Minibinder variants against an Aeromonas HNH domain-containing protein

The binder covered a mostly helical surface on its target, an HNH domain-containing protein from Aeromonas. Prolines, alanines, a methionine, a leucine and a tryptophan gave the patch a largely nonpolar character, with polar groups supplied by threonine, glutamine and arginine side chains and by exposed backbone. All structures and binding outcomes here were predicted by computation, and none came from an assay.

Target sequence: MGNIAKQRHQAAVRQSFHCFYCGLPMWEASPAALMQQYRLTPAEARLLQCTGEHLQPRGEGGSNQTVNIVAACRHCNGTRHKTPKVLSPEQYQKKVRARVGKGGWFPKGITSKVKGNKTNGV

Starting binder, 67 residues: SRMKELIRLLTIVQWPIGEVSVKTYDEAFKEVAKFSTEDIIAQMRKMGVSEQDMNIAMGYVAVGRSQ

Here is the predicted structure of the unmutated complex.
């Protein structure tokens, strides 16, 4: 019963706390550090909260199949669950990353703060 | 009370995207940050806010105070 949160954390660690779908950074226990690093507002940070996403096994009998949880941000996970799952997780990832790359998918400003800022002004 | 309304807004992390304006949500955090940490925590416990959600909310409040 308590394994889901542990599996989510392990997935986030494997992903360096970047969303499986969009690739943007996520926070898990507290938004404070991420908000300060990227100057996010609470509303922007809420979208980047780390959540667990269950990948569906393909139905192959056990040999290469696992019940896996990936870490996805609240925005990507929530948006995926608003529509029928026509796309596989990998196809959805490709779609999301293409839209993020064009400056869409997220509400205004968030992507430019965390991805478009390639030059560290430190 | 005003603090109760602000805390209810701030602790509903499950709000669907687009149902609460970004300005309203962000302004609420700035407003609640004017109350003492002790009062905010006491109110959240009285409202039954989970420990996880309290930690998240206080993270938001802490950043709001530094900005």
């Amino acid at each position: 019963m308590g394994n889901i949160a542990k599996q989510r954390h392990q997935a986030a660690v494997r992903q360096s706390f970047h969303c499986f779908y969009c690739g943007l950074p996520m926070w898990e226990a507290s938004p404070a550090a991420l908000m300060q690093q990227y100057r996010l507002t609470p509303a922007e940070a809420r979208l980047l909260q780390c959540t667990g996403e269950h990948l569906q096994p393909r139905g192959e009998g056990g040999s290469n199949q696992t019940v896996n949880i990936v870490a996805a941000c609240r925005h990507c996970n929530g948006t995926r669950h608003k529509t029928p799952k026509v796309l596989s997780p990998e196809q959805y990832q490709k779609k999301v990353r293409a839209r993020v790359g064009k400056g869409g998918w997220f509400p205004k400003g968030i992507t430019s703060k965390v991805k478009g800022n390639k030059t560290n002004g430190v | 009370s005003r603090m109760k309304e602000l805390i209810r807004l701030l602790t509903i992390v499950q709000w669907p995207i687009g149902e609460v304006s970004v300005k309203t949500y962000d302004e609420a955090f700035k407003e609640v940050a004017k109350f003492s940490t002790e009062d905010i925590i006491a109110q959240m416990r009285k409202m039954g806010v989970s420990e996880q959600d309290m930690n998240i909310a206080m993270g938001y409040v802490a950043v709001g105070r530094s900005q």

In the starting model, helix 2 of the binder placed V22, Y25, D26 and F29 around target residues T41, P42, A43 and R46. Helix 4 laid I56, Y60 and V63 across target W27, P31, A32, M35 and Q36, while the end of helix 1 and the following loop reached target R46, L47 and R74. Each variant was made from the running best, initially this design, and compared with it.

With Y60E installed in helix 4, the binder was predicted to be far inferior. The tyrosine had rested against target P31, M35 and P42 and hydrogen-bonded to the backbone of target R46. The glutamate variant could not be placed reliably on the target. A likely reason was the cost of stripping water from a carboxylate to seat it among nonpolar side chains. The starting design remained the running best.

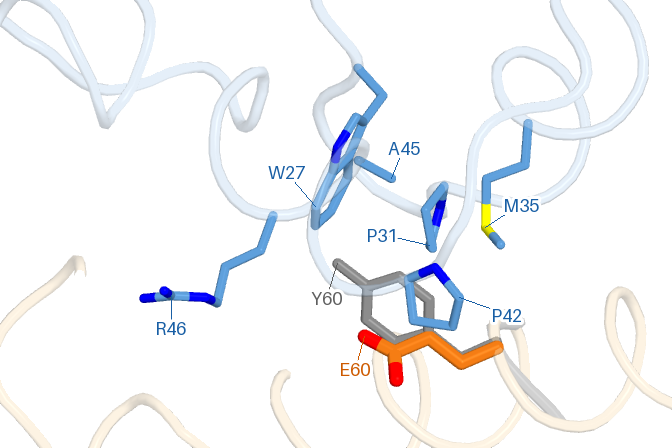
Y60E laid onto the earlier design's pose near target P31, M35, P42 and R46, with the old side chain in gray, the new one in orange and target residues in blue. Throughout, dashed lines are the polar contacts of just the one model drawn; the text follows the consensus of the predictions, so the two can differ.

The variant combining V13A and Y25L was predicted to bind the target about as well as the start. In helix 1, binder residue 13 kept its backbone hydrogen bond to target R74 and added one to target R46, interactions that need no particular side chain. In helix 2, leucine still touched target A43 but lacked the tyrosine's reach to P42 and R46. The gain may have offset the loss, or both may have been minor. Neither mutation was kept.

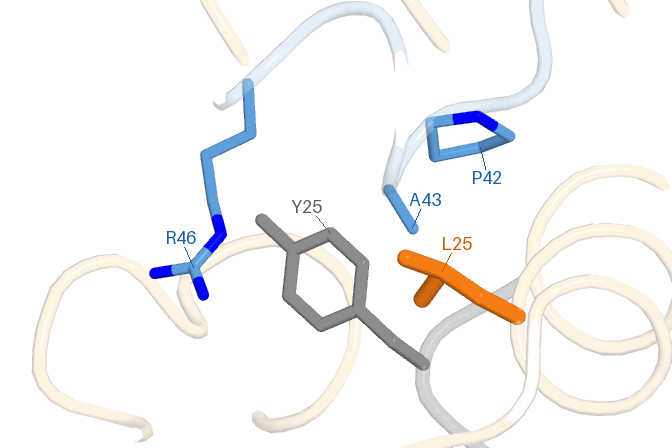
Y25L beside target P42, A43 and R46.

For Y60M, predicted affinity improved over the running best. Methionine gave up the tyrosine's hydrogen bond but kept its packing against target P31, M35 and P42, and also lay against target R46. Elsewhere, binder W15, V22 and D26 gained packing with target R46, P107 and A43, respectively, while binder N55 lost its hydrogen bond to the backbone of target A29. A flexible nonpolar chain plausibly fitted this spot better than a rigid ring and let the surrounding interface settle. Y60M was carried forward.

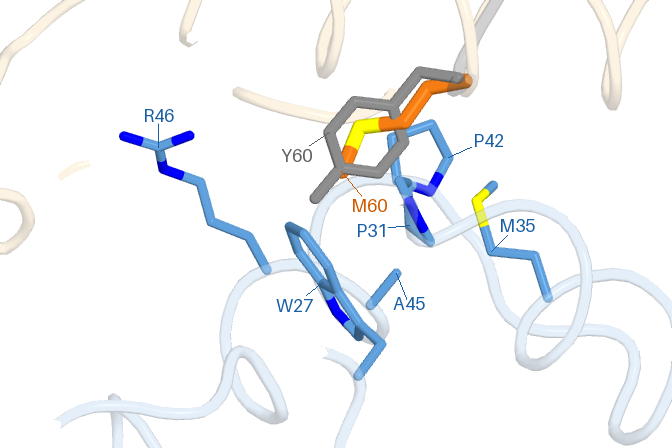
Y60M among target W27, P31, M35, P42, A45 and R46.

Once Y25A and V63L were introduced, the binder became a much weaker one in the prediction. Binder Y25 had covered target P42, A43 and R46, and binder V63 had sat against target A32, M35 and Q36. No dependable bound arrangement emerged for the variant. Alanine removed most of a packing surface in helix 2, while leucine may have crowded the helix 4 contact, but their effects could not be separated. Both were dropped.

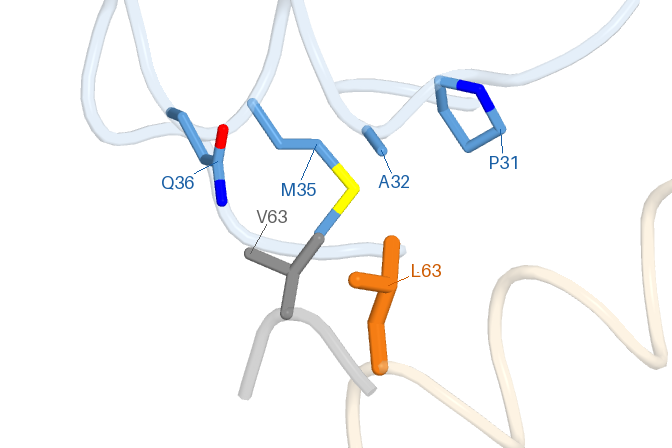
V63L beside target P31, A32, M35 and Q36.

With Q14R and Y25Q in place, the design was expected to be an inferior binder. Binder residue 14, in helix 1, only grazed target R74 as either glutamine or arginine. Binder Q25 kept the contact with target A43 and lost those with P42 and R46. Leucine had lost the same contacts without an overall penalty, so that loss alone was an incomplete explanation. Glutamine's polarity, or a new positive charge near target R74, may have contributed. The running best was unchanged.

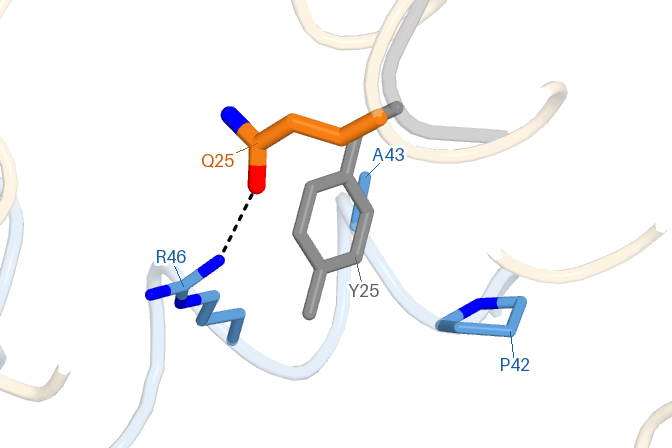
Y25Q beside target P42, A43 and R46.

The variant with D26G and M60L was computed to bind far worse. Binder D26 had hydrogen-bonded to target T41 and to the backbone of target A43, and binder M60 had filled the space among target P31, M35, P42 and R46. The variant had no trustworthy placement. Glycine removed the hydrogen-bonding side chain and tends to destabilize helices, while leucine is shorter and more branched than methionine. Either could have been responsible, and neither was retained.

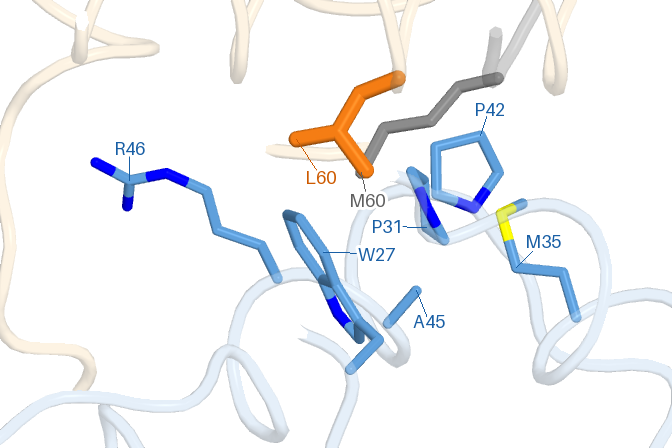
M60L among target P31, M35, P42 and R46.

For D26I alone, predicted affinity fell sharply versus the running best. The model no longer settled on a binding position. Isoleucine offered nonpolar surface but could not replace the aspartate's hydrogen bonds to target T41 and the A43 backbone. Those residues lay where a target loop entered a helix, a setting in which exposed backbone amides often favor a carboxylate, so binder D26 probably acted as a polar anchor. The aspartate stayed.

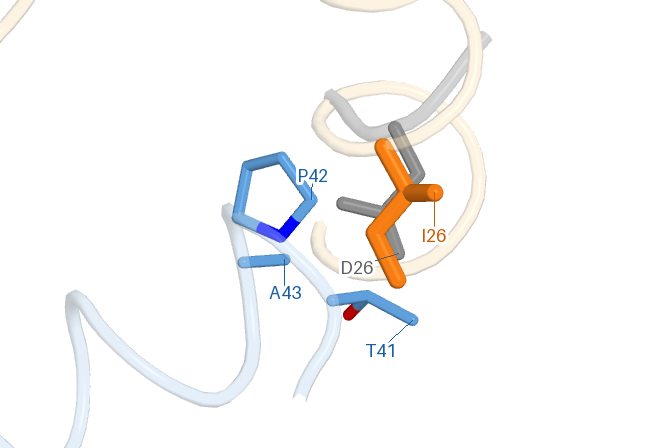
D26I laid onto the earlier design's pose, with target T41, P42 and A43.

Once W15T was introduced in the loop after helix 1, modelled binding became neither tighter nor weaker to any clear degree. The tryptophan had leaned on target R46 and L47, whereas threonine only brushed target R74. Binder I17 picked up packing against target L47, which may have compensated. The large ring therefore seemed dispensable, though the mutation was not adopted.

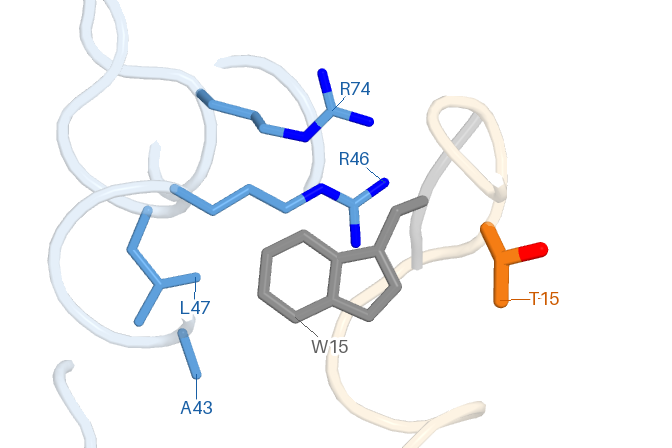
W15T near target A43, R46, L47 and R74.

With Q52T and M60W installed in helix 4, the binder proved far inferior in the calculation. Binder Q52 had made no lasting contact with the target, while M60 had been central to the interface, and the variant could not be positioned with confidence. Suspicion fell mainly on tryptophan, whose fused rings may have been too bulky for a site that accepted tyrosine and methionine. Threonine could also have weakened the helix. Both mutations were discarded.

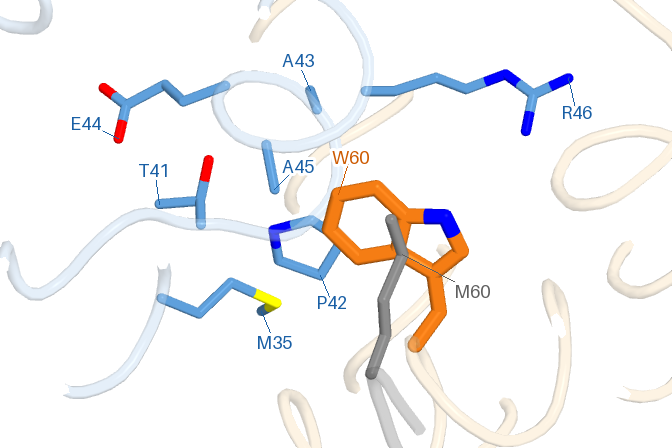
M60W laid onto the earlier design's pose, near target M35, T41, P42, A45 and R46.

The I56D variant was predicted to bind the target far worse. This helix 4 isoleucine had packed against target W27 and P31, and with aspartate there was no reliable model of the complex. As with glutamate at binder position 60, the likely problem was a charged group facing nonpolar rings, compounded by the loss of hydrophobic packing. Binder I56 was kept.

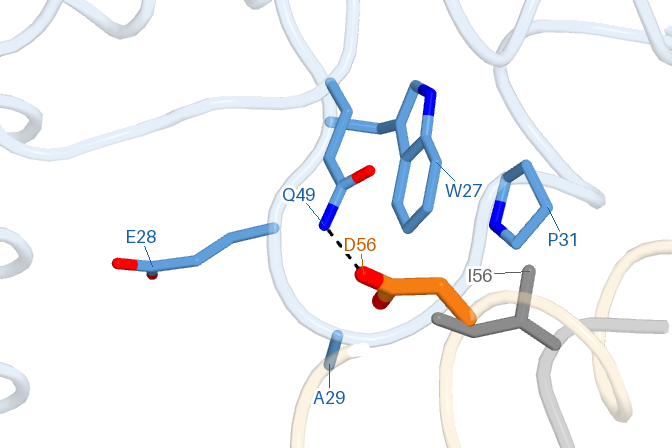
I56D near target W27, E28, A29, P31 and Q49.

For Q14W with V63M, computed affinity diminished versus the running best. The binder shifted on the target. Its W14 found no steady partner, and its M63 touched target A32 and M35 but no longer Q36. Binder W15 traded target R46 for K82, binder I56 lost target P31, and binder M60 lost target M35. One or both of the larger side chains may have pushed helix 4 out of its earlier fit. Neither was carried forward.

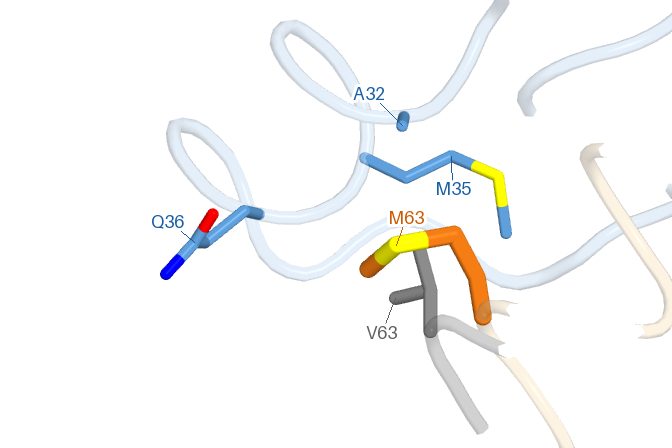
V63M beside target A32, M35 and Q36.

Once V63I was introduced by itself, the design became a weaker binder in the model. Isoleucine touched target A32, M35 and Q36 just as valine had, so the contacts did not explain the drop. Together with the paired leucine and methionine variants, the result suggested little room for anything larger at binder position 63. Valine remained.

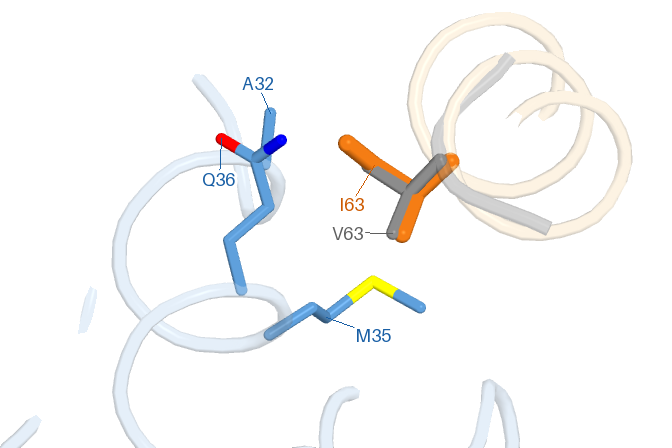
V63I beside target A32, M35 and Q36.

With D26Y installed, the binder was expected to be greatly inferior. No convincing bound position was found. Tyrosine can form hydrogen bonds, but its hydroxyl sits at the far end of a large ring and probably could not reproduce the aspartate's close approach to target T41 and the A43 backbone. This agreed with the glycine and isoleucine variants, and binder D26 was again retained.

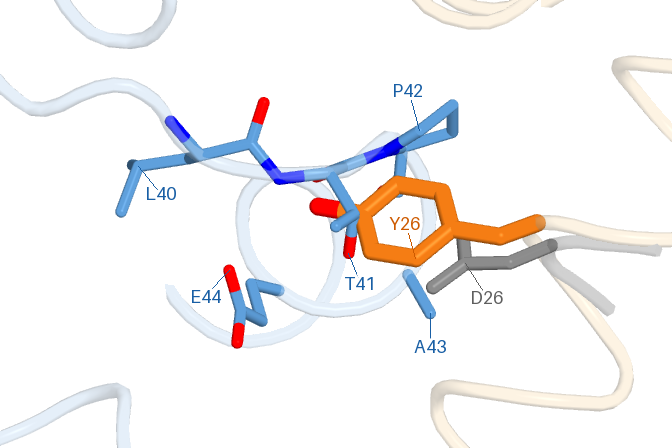
D26Y laid onto the earlier design's pose, with target L40, T41, P42, A43 and E44.

The variant pairing V22D with N55Q was predicted to bind the target better. In helix 2, binder D22 kept the valine's contact with target A43 and lost the one with target P107. In helix 4, binder Q55 just reached target A29, where asparagine had no longer held a steady contact. The binder's loop contacts changed too: I17 gained packing against target L47 and R74, and W15 gained a backbone hydrogen bond to target R74 while losing its packing on target R46. These loop gains may have helped, as may a negative charge near a surface bearing arginines, but neither mutation could be credited alone. Both entered the running best.

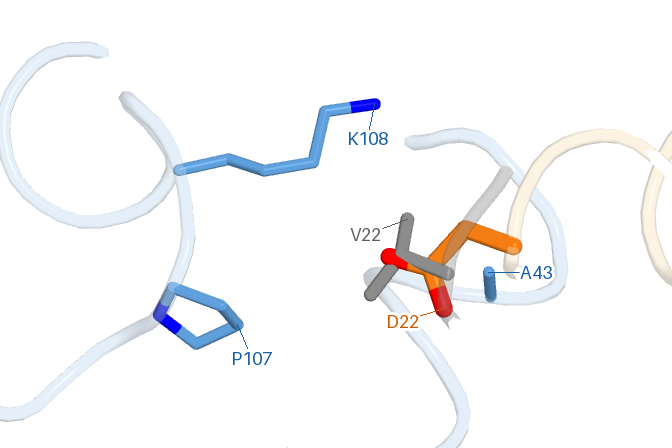
V22D near target A43, P107 and K108.

For Q55S with M60W, predicted affinity dropped far below that of the running best. Binder Q55 had made only glancing contact with target A29, whereas binder M60 had packed against target P31, M35 and P42. The variant's placement was too uncertain to interpret. Tryptophan at binder position 60 had now accompanied a large loss alongside different partner mutations, which strengthened the inference that it did not fit. The pair was set aside.

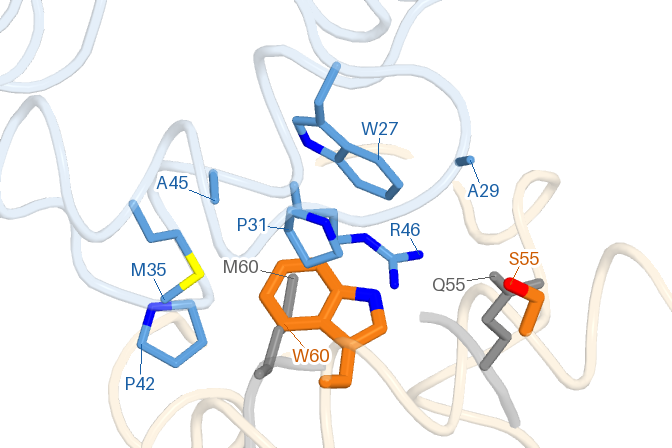
M60W and Q55S near target W27, A29, P31, M35, P42 and R46.

Once G64V was introduced in helix 4, the design became a tighter binder by prediction. Glycine had made no steady contact, while valine reached target P42, which binder Y25, F29 and M60 also bordered. The added side chain probably covered more of the proline's nonpolar ring, and replacing a flexible glycine may also have steadied the helix. G64V was carried forward.

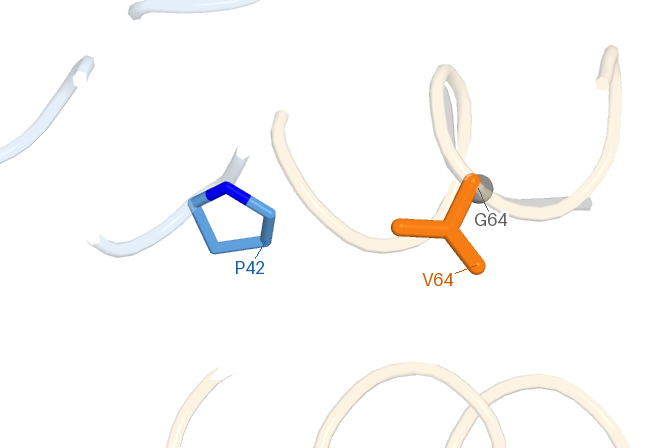
G64V beside target P42.

With L10I and W15S installed, the binder was computed to be superior. Binder residue 10, in helix 1, had no stable target contact before or after, and binder residue 15 kept its backbone hydrogen bond to target R46. The contacts thus left the gain unexplained. A small polar residue may have suited a loop position that bound through its backbone, or isoleucine may have altered the binder's internal packing. Both mutations were kept.

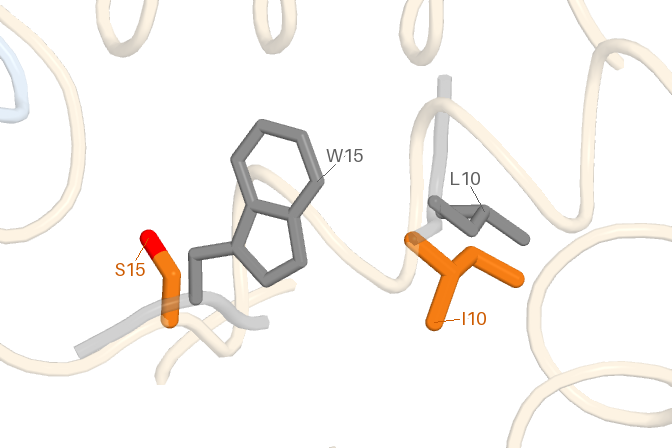
W15S and L10I on the binder, with no target residue near enough to be drawn.

The variant with G18S and F29R was predicted to bind far worse. Binder G18, in the loop, had lightly touched target R46, and binder F29, in helix 2, had rested on target P42. The variant yielded no credible complex. Arginine may have disrupted the nonpolar cover over the proline, or serine may have disfavored a loop shape available to glycine. The two effects were not separated, and neither mutation was adopted.

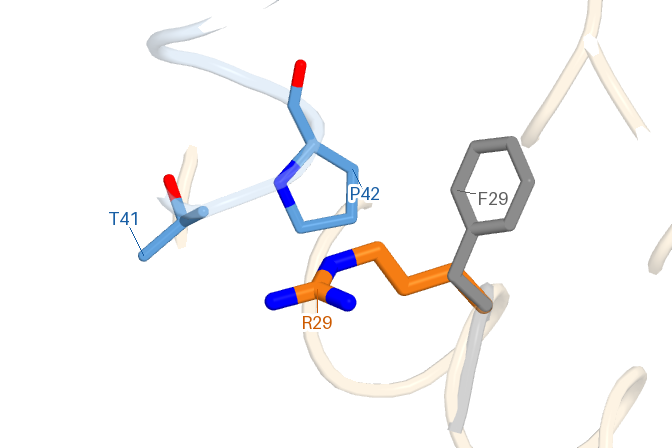
F29R laid onto the earlier design's pose, with target T41 and P42.

The best design overall carried L10I, W15S, V22D, N55Q, Y60M and G64V. It was predicted to bind far better than the start, and its interface was modelled with confidence.

Final binder sequence: SRMKELIRLITIVQSPIGEVSDKTYDEAFKEVAKFSTEDIIAQMRKMGVSEQDMQIAMGMVAVVRSQ

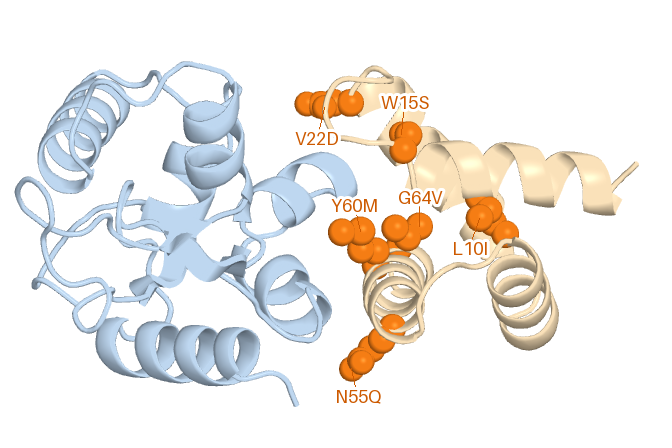
The whole final complex, with the target in pale blue, the binder in pale orange and the side chains that differ from the start as orange spheres.

Taken together, the predictions favored a closely fitted nonpolar face on binder helix 4. This meant isoleucine at 56 against target W27 and P31, flexible methionine at 60 among target P31, M35, P42 and R46, valine at 63 against target A32, M35 and Q36, and valine at 64 on target P42. On binder helix 2 they favored aspartate at 26 for hydrogen bonds to target T41 and the A43 backbone. The binder's aromatic Y25 and F29 completed the cover around target P42, although both were changed only in paired mutations, and leucine at 25 was tolerated in one pair. In the binder's loop, I17 supplied packing against target R46, L47 and R74, while a small polar residue sufficed at 15.

The changes to avoid in the binder, according to these predictions, were a negative charge at 56 or 60, replacement of D26, a side chain larger than valine at 63, and probably tryptophan at 60. Acidic residues were accommodated at binder positions 22 and 26, near the start of a target helix, while the patch around target P31 and M35 favored nonpolar side chains of moderate size.